# Antibody Fv design against Treponema nucleoid-associated protein TPE_2722

Target, TPE_2722 (possibly one domain of the protein): MNPFDLMKNAKEIQEKISSLKEDMEHESVEGVSGGGLVKLRLKASLQLESIELDPIAVDNRDVQMLEDLIRAAHNDAVIKLKELIQSKFGPLATGLPL

Starting Fv: VH: QVQLQESGPGLVKPSETLSLTCTVSGGSISERYNHWGWIRQPPGKGLEWIGSINHKEYPSYNPSLKSRVTISVDTSKNQFSLKMNSMTAADTAVYYCARQPYEKIDWPFPYRLGGFDYWGQGTLVTVSS VL: QSALTQPPSVSGAPGQRVAISCTGSSAVSGGRSDIHWYQQLPRTAPKLLIYGNSNRPSGVPDRFSGSQSGTSASLVITGLQPEDEADYFCQSSNIVTGLSVFGTGTKVTVL

The predicted pose of the binder on its target:
């Protein structure tokens, strides 16, 4: 294999990785708890994009319930984000020396 | 008065997909503060919760069945449905649909999930070649 | 999935008191889970008897009562009547996870 073929293949792989990274920058996942009492969207950057609370979840007499629901929704979003990353990068890993 | 009625095939071949529908009457499926559930009971055995779908159309599933179950709602027909893939003889059961409301259990405290207060009559699904 | 454990059967004479236990460490203990109870007569759908640990729906006789303490819940039937002969199930529901679990069931026999 000549050096120019190796460099061309590496450049093609880098371009594919850059395209996947760009696609991921616009991806978000929705974490849900209480069957929709709390919904939040988490970007691949880990920035919280939005949070939606159902009135059932909001009561000053049981603030800990809301805290539990928010924590559960965030944890659900983290699981989904890990799955999204695996689905996008898993096939590429078989062609990479990483 | 809310009424629920299951419909679908009574016989399913092994490895095929079960498809059941629950028709809600005397109330709206899009009414706030309700979950709509599927529960099954093998002959002579206990109850098993399969999953539910809530007023925001978000499903929750029994973790042991999650990989092969889908619950959905059709608000225009006032119905919710169960699909269960890869049926086996162990899935032979009576299948119920039921309503689970949110309740103010100890006022002034916040809402909690109540019990399943309205049930369909159940439909027997047999898995046999 | 772990089921809630109930005794397979209990029995009593008419007028007596029977109690049915429902146990499961994570499913019954406090936090965001509540316990519900159902009566199932032969070849019929279950009927809700108790919701939210101790509340009776309209039309359920006050001889049925529920309680929860620690990792255990209990359904008590006082003044046992012949029509109370049925299967009884507990069920937990969790508002945070949205998950439900049914108990193993108890056959009540009226002697």
């Amino acid at each position: 294999m000549n050096p120019f073929d190796l460099m061309k293949n590496a450049k093609e792989i880098q371009e594919k990785i850059s395209s996947l990274k760009e696609d991921m920058e616009h991806e978000s996942v929705e974490g849900v708890s209480g069957g929709g009492l709390v919904k939040l969207r988490l970007k691949a950057s880990l920035q919280l994009e939005s949070i939606e609370l159902d009135p059932i979840a909001v009561d000053n007499r049981d603030v800990q319930m809301l805290e539990d629901l928010i924590r559960a929704a965030h944890n659900d979003a983290v699981i989904k984000l890990k799955e999204l990353i695996q689905s996008k990068f898993g096939p590429l890993a078989t062609g990479l020396p990483l | 008065q809310v009424q629920l009625q299951e419909s679908g095939p009574g016989l399913v071949k092994p490895s095929e997909t079960l498809s059941l529908t629950c028709t809600v009457s005397g109330g709206s499926i899009s009414e706030r503060y309700n979950h709509w559930g599927w529960i099954r009971q093998p002959p002579g055995k206990g109850l098993e919760w399969i999953g539910s779908i809530n007023h925001k159309e978000y499903p929750s599933y029994n973790p042991s069945l999650k990989s092969r179950v889908t619950i959905s709602v059709d608000t225009s027909k006032n119905q919710f449905s169960l699909k269960m893939n890869s049926m086996t003889a162990a899935d032979t059961a009576v299948y119920y649909c039921a309503r689970q409301p949110y309740e103010k259990i100890d006022w002034p405290f916040p809402y909690r999930l109540g019990g399943f207060d309205y049930w369909g009559q159940g439909t027997l699904v047999t898995v046999s070649s | 999935q772990s089921a809630l454990t109930q005794p397979p059967s209990v029995s009593g004479a008419p007028g007596q008191r029977v109690a049915i236990s429902c146990t499961g460490s994570s499913a019954v203990s406090g936090g965001r889970s509540d316990i519900h109870w159902y009566q199932q007569l032969p070849r019929t759908a279950p009927k809700l008897l108790i919701y939210g640990n101790s509340n009776r729906p309209s039309g359920v006789p006050d001889r049925f009562s529920g309680s929860q303490s620690g990792t255990s819940a209990s359904l008590v039937i006082t003044g046992l009547q012949p029509e109370d002969e049925a299967d009884y199930f507990c069920q937990s529901s969790n508002i945070v996870t949205g998950l439900s679990v049914f108990g193993t069931g108890t056959k009540v026999t009226v002697l």

The site combines a glycine-rich loop (G34–G36), nearby strand residues (E30, V32, L37, K39) and a hydrophobic patch (I56, M65, L69, A72). Acidic D54, D59, D62 and D68 border the patch, along with R61. Binder residues are labelled VH or VL and numbered sequentially along each chain.

All structures and binding outcomes here are predictions, with no experiment behind them. Each round is compared with the parent, the best design so far.

Round 1. The VH R32F and VL R32I variant's predicted affinity for the target decreases. In the parent, VH R32 only grazes target P55, while VL R32 forms salt bridges with D62 and D68 and lies against M65. The variant has no reliable pose, but a hydrophobic residue plausibly suits that acidic pair poorly.

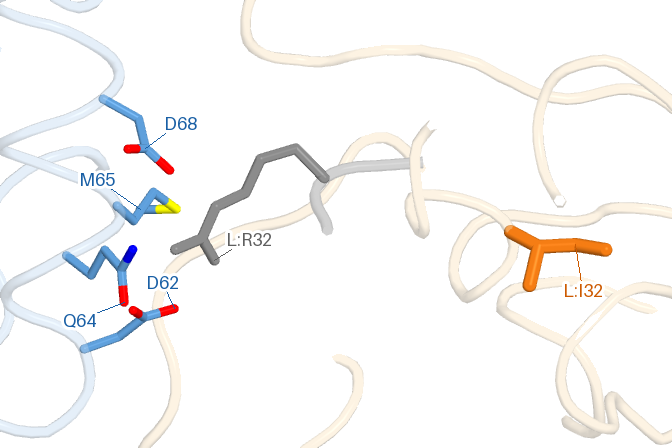
VL R32I, laid onto the parent's pose, near target D62, M65 and D68, with old side chains gray, new ones orange and target residues blue. Only one of the repeated predictions is pictured each time, with dashes for its possible hydrogen bonds; a bond that most other predictions lack is treated as absent in the text.

Round 2. Once VH Y33F and VH H55Y are in the sequence, predicted affinity is about unchanged, and the parent stays. VH F33 rests on target I56 as the tyrosine does, and VH Y55 keeps the histidine's hydrogen bond to D54. Both contacts survive, which may explain the tie.

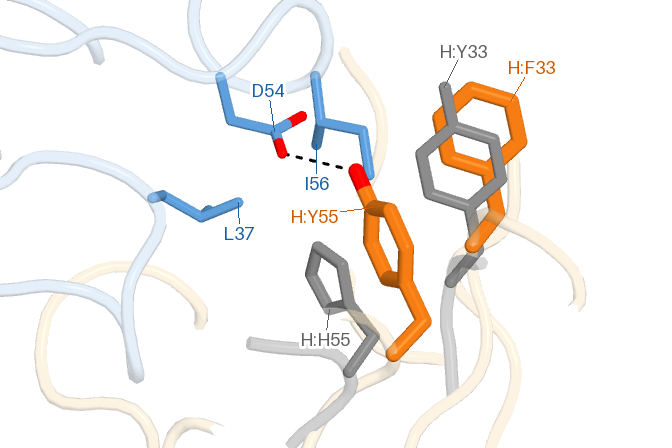
VH Y33F and VH H55Y near target L37, D54 and I56.

Round 3. With VH E57R and VH P110I, the binder is expected to bind more loosely. VH E57 has no steady target contact, whereas VH P110 sits against D59, D62 and M65. Isoleucine may fit this largely acidic spot badly, though the variant's pose is too uncertain to tell.

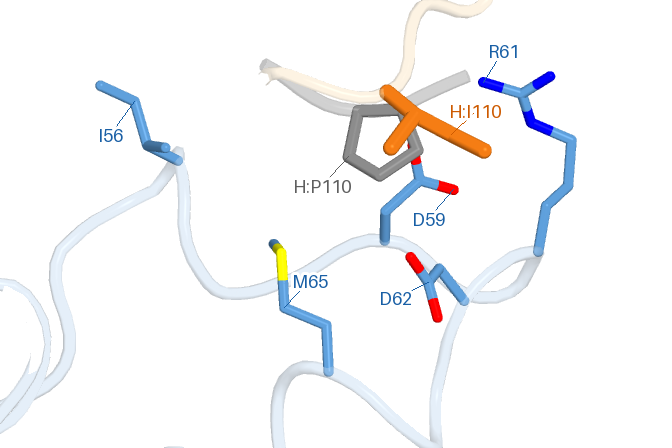
VH P110I near target D59, D62 and M65.

Round 4. If VH N34I and VH Y111L are introduced, modelled binding improves greatly, and this variant becomes the parent. VH 34 has no steady target contact before or after. VH Y111 touches target I56, while the leucine reaches both I56 and M65, suggesting a better fit to the hydrophobic patch. VH Y58 also gains contact with G36, while VH Y102 leaves I56 and VH P110 leaves D59. The two edits' contributions cannot be separated.

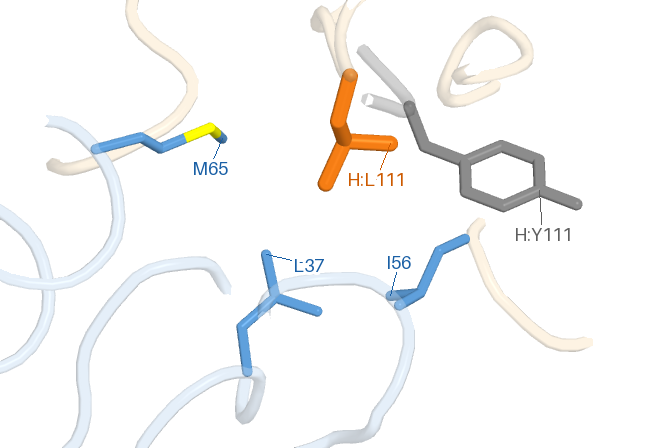
VH Y111L near target L37, I56 and M65.

Round 5. The VH Y33F and VH Y58N variant's computed affinity drops sharply, and no dependable pose emerges. In this parent, VH Y33 hydrogen-bonds to target D54 and packs against D54 and I56. VH Y58 hydrogen-bonds to E30 and covers V32, G35, G36 and K39. Phenylalanine, tolerated in round 2, lacks the hydroxyl now in use, and asparagine lacks the broad ring, so either edit could be costly.

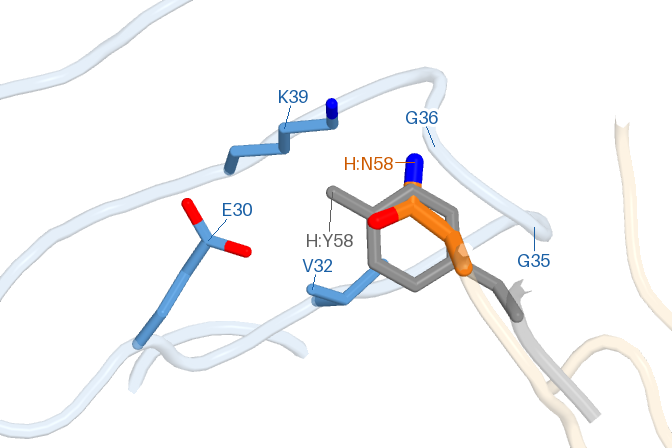
VH Y58N near target E30, V32, G35, G36 and K39.

Round 6. Once VH Y33K and VL R32M are in place, predicted affinity is far lower. The edits remove the VH ring on target D54 and I56 and the VL salt bridges to D62 and D68. With no trustworthy pose, it is unclear what either new side chain does.

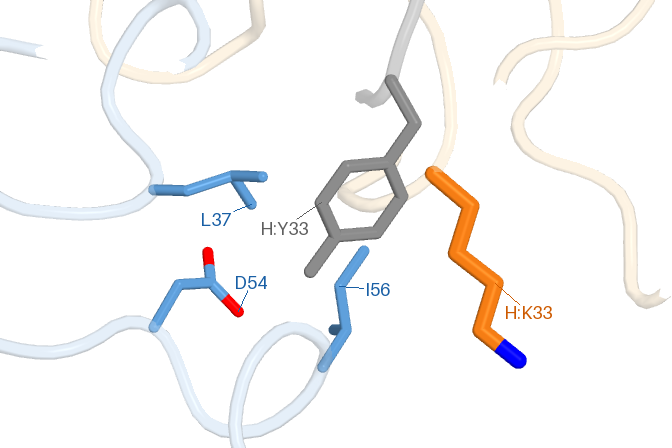
VH Y33K near target L37, D54 and I56.

Round 7. With VH P110K and VL R32N, the binder is predicted to bind more tightly, and both edits carry forward. VH P110 by now only brushes target D62, whereas the lysine packs against it. VL N32 trades the arginine's salt bridges and M65 contact for a hydrogen bond and packing with D68. Those bridges therefore seem dispensable, and polar side chains may suit this acidic edge better than the hydrophobic ones tried earlier.

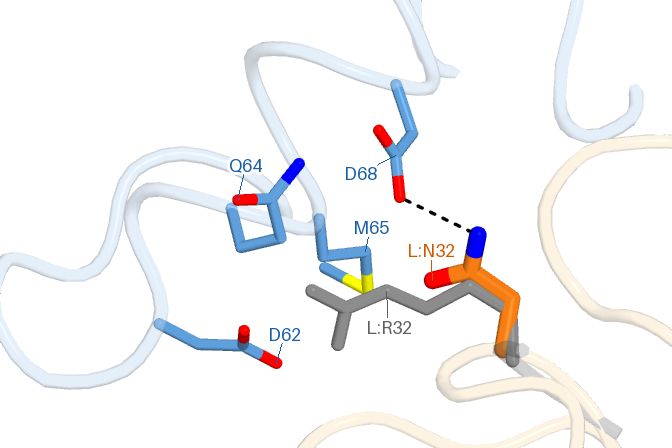
VL R32N near target D62, M65 and D68.

Round 8. If VH K104R and VL G98Q are introduced, predicted binding stays about the same, so the parent is kept. VH K104 hardly reaches target I56, while arginine hydrogen-bonds to its backbone and forms a salt bridge with D59. VL Q98 lies on G34 and G35 and bonds to the G34 backbone, where glycine has no steady contact. These gains may be offset by VH R104 approaching the like-charged R61 and by lost packing at VL N32 and VL I95.

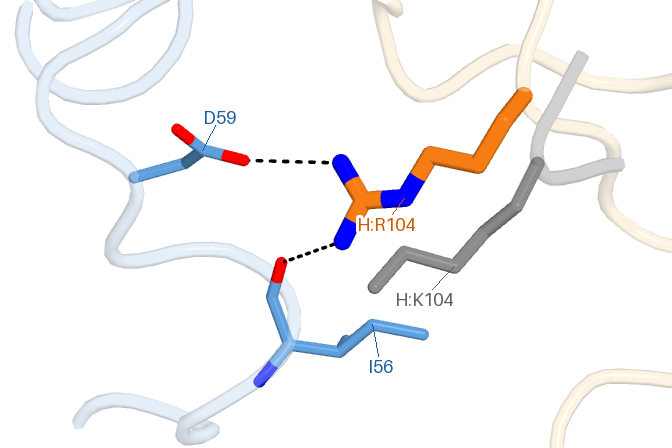
VH K104R near target I56 and D59.

Round 9. The VH F109V and VL V96F variant's modelled affinity decreases. VH V109 packs against target R61 and D62, where phenylalanine only skims D59 and R61. VL F96 keeps valine's backbone hydrogen bond to G34 and its contacts with D68 and L69, adding M65 and A72. However, VL N32 loses D68 and VL I95 loses L37, so the larger side chain may crowd its neighbors.

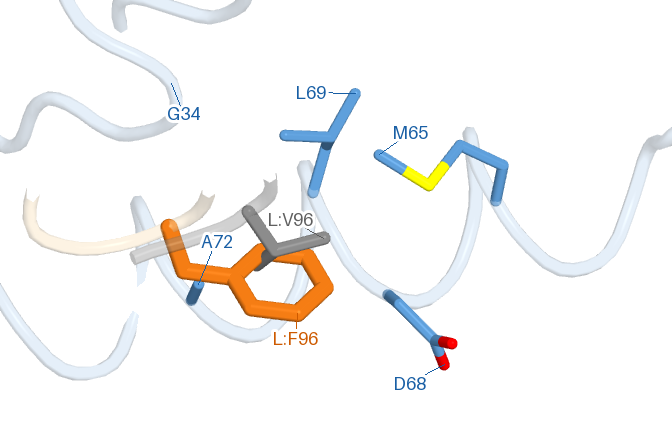
VL V96F near target G34, M65, D68, L69 and A72.

Round 10. Once VH Y33N and VH P108R are in the sequence, expected affinity is much lower. VH N33 still touches target I56 but loses D54, and VH R108 gives up proline's faint contact with R61. The hydrogen bonds from VH Y58 to E30 and VL N32 to D68 also disappear. VH Y33 may help position the wider interface.

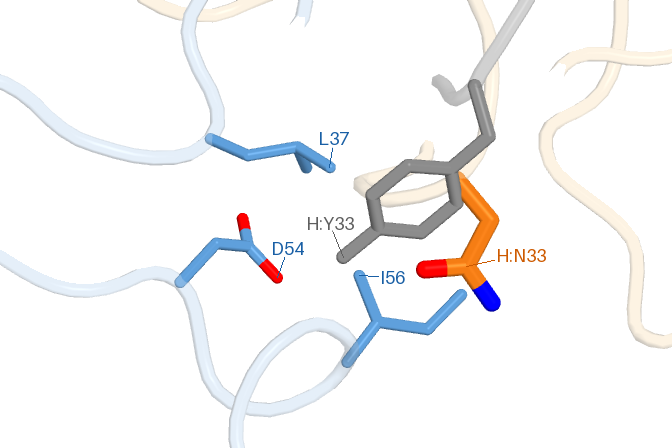
VH Y33N near target L37, D54 and I56.

Round 11. With VH Y33K and VL V96R, the modelled binder binds far more loosely. VH K33 keeps target I56 but does not pair with D54, despite its opposite charge. VL R96 retains the G34 backbone bond and gains M65 and a salt bridge to D68, but leaves L69. The neighboring bonds to E30 and D68 vanish again, suggesting that added charge cannot make up for poorer fit.

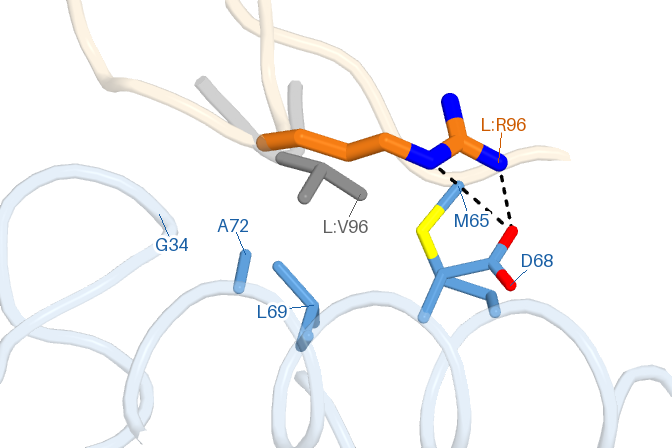
VL V96R near target G34, M65, D68, L69 and A72.

Round 12. If VH Y33S, VH Y58I, VH F109L and VL V96Y are introduced, predicted binding weakens. VH S33 scarcely reaches target D54 and I56, VH I58 loses E30 and G35, and VH L109 remains peripheral. VL Y96 adds M65, A72 and a hydrogen bond to D68, but VL N32 loses D68 and VH N54 loses its bond to G35. Both crowding and the missing VH rings could contribute.

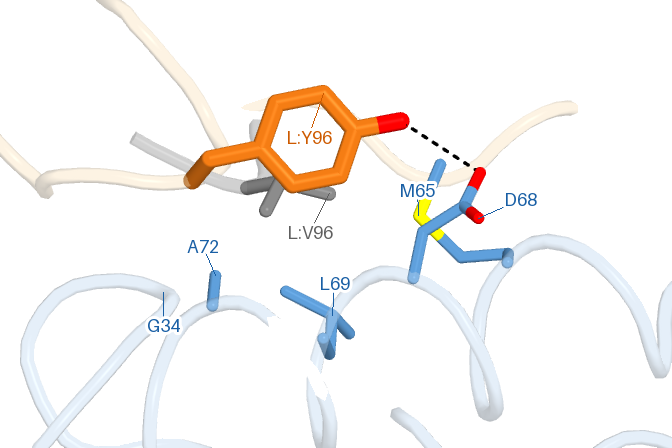
VL V96Y near target G34, M65, D68, L69 and A72.

Round 13. The VH F109Y and VL N32S variant's predicted affinity is roughly maintained, and the parent stays. VH Y109 makes fuller contact with target R61, while VL S32 loses the D68 hydrogen bond and only grazes M65 and D68. Either the changes cancel or that bond matters little.

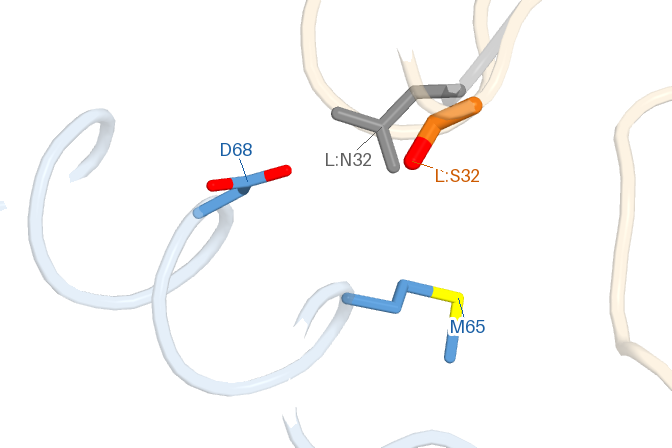
VL N32S near target M65 and D68.

Round 14. Once VH R32D, VH K104R, VL D34S and VL G98Q are in, computed affinity is higher, and this becomes the parent. VH R104 again engages the target's I56 backbone and D59, close to R61, and VL Q98 lies on G34 and G35. Those two edits alone give a tie in round 8, so the gain appears to need VH R32D, VL D34S or both. The contacts do not say why: VH D32 gives up a salt bridge with D54, and VL 34 has no steady target contact in either form.

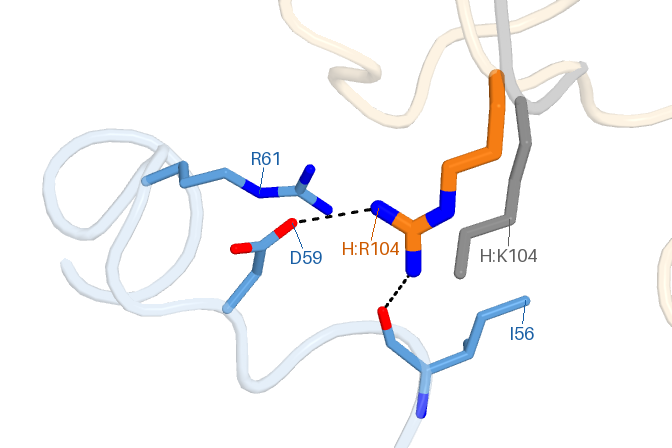
VH K104R near target I56, D59 and R61.

Round 15. With VH Y33W, VH Y58K, VH K110V and VH L111T, the binder is expected to bind much more loosely. VH W33 keeps a hydrogen bond to target D54 and contact with I56, and VH V110 still touches D62. VH K58, however, retains only G35, and VH T111 loses M65. Reduced coverage of the strands and hydrophobic patch is a likely cause.

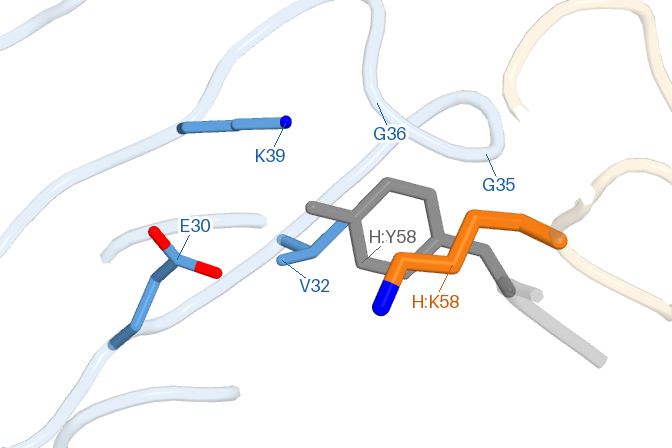
VH Y58K near target E30, V32, G35, G36 and K39.

Round 16. If VH H55F and VL P57A are introduced, modelled binding stays about the same, and neither is kept. VH H55 no longer holds target D54 in this parent, and neither position makes steady contact before or after, consistent with the tie.

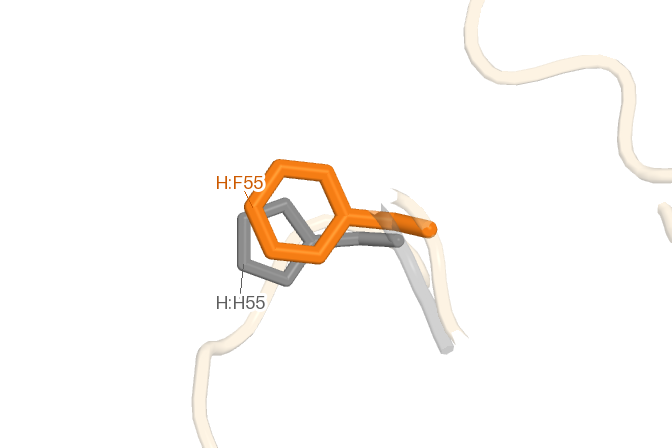
VH H55F, with no target residue close enough to draw.

Round 17. The VH Y33I, VH N54F, VH Y58H and VH P108G variant's predicted affinity falls steeply. VH I33 loses target D54 and only brushes I56, and VH F54 loses the hydrogen bond to the G35 backbone. VH H58 keeps the ring's packing but not the E30 bond, while VH 108 stays marginal at R61. The lost hydrogen bonds may together account for the drop.

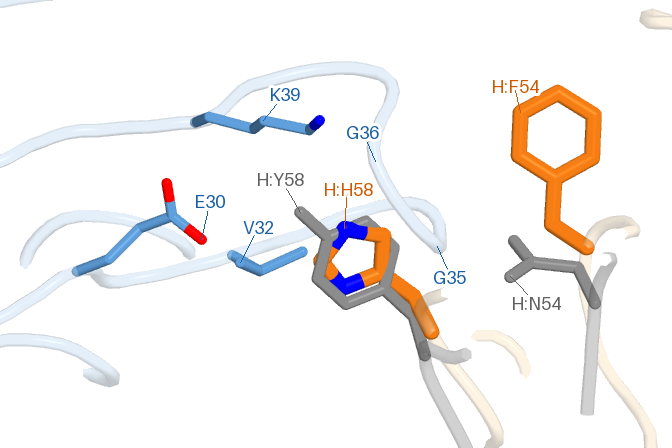
VH Y58H and VH N54F near target E30, V32, G35, G36 and K39.

The best design comes from round 14, with a confidently modelled interface and far better predicted binding than the start. It carries VH R32D, N34I, K104R, Y111L and P110K, and VL R32N, D34S and G98Q.

Final Fv: VH: QVQLQESGPGLVKPSETLSLTCTVSGGSISEDYIHWGWIRQPPGKGLEWIGSINHKEYPSYNPSLKSRVTISVDTSKNQFSLKMNSMTAADTAVYYCARQPYERIDWPFKLRLGGFDYWGQGTLVTVSS VL: QSALTQPPSVSGAPGQRVAISCTGSSAVSGGNSSIHWYQQLPRTAPKLLIYGNSNRPSGVPDRFSGSQSGTSASLVITGLQPEDEADYFCQSSNIVTQLSVFGTGTKVTVL

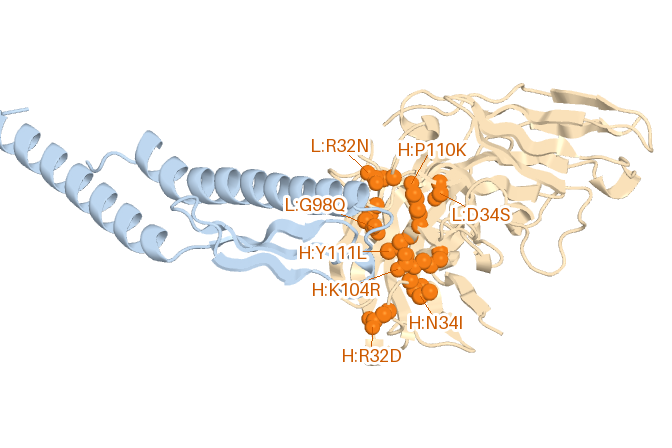
The final complex, with the target pale blue, the binder pale orange and side chains that differ from the start as orange spheres.

The predictions favor tyrosines at VH 33 and VH 58, each combining ring packing with a hydrogen bond to an acidic target residue, D54 and E30 respectively. They favor medium-sized aliphatic residues on the hydrophobic surface: VH L111 on I56 and M65, VL I95 on L37 and M65, and VL V96 on L69. The target's glycine loop offers backbone hydrogen bonds to VH N54, VH Y102 and VL V96. Its acidic edge suits basic or polar partners: VH R104 at D59, VH K110 and VH R112 at D62, and a small polar VL 32 near D68.

The models argue against replacing either tyrosine in the final interface, enlarging VL 96, or putting hydrophobic residues at VL 32 or branched ones at VH 110. Every round combines edits, so these preferences are inferences, and extra contacts at one position do not by themselves improve predicted binding.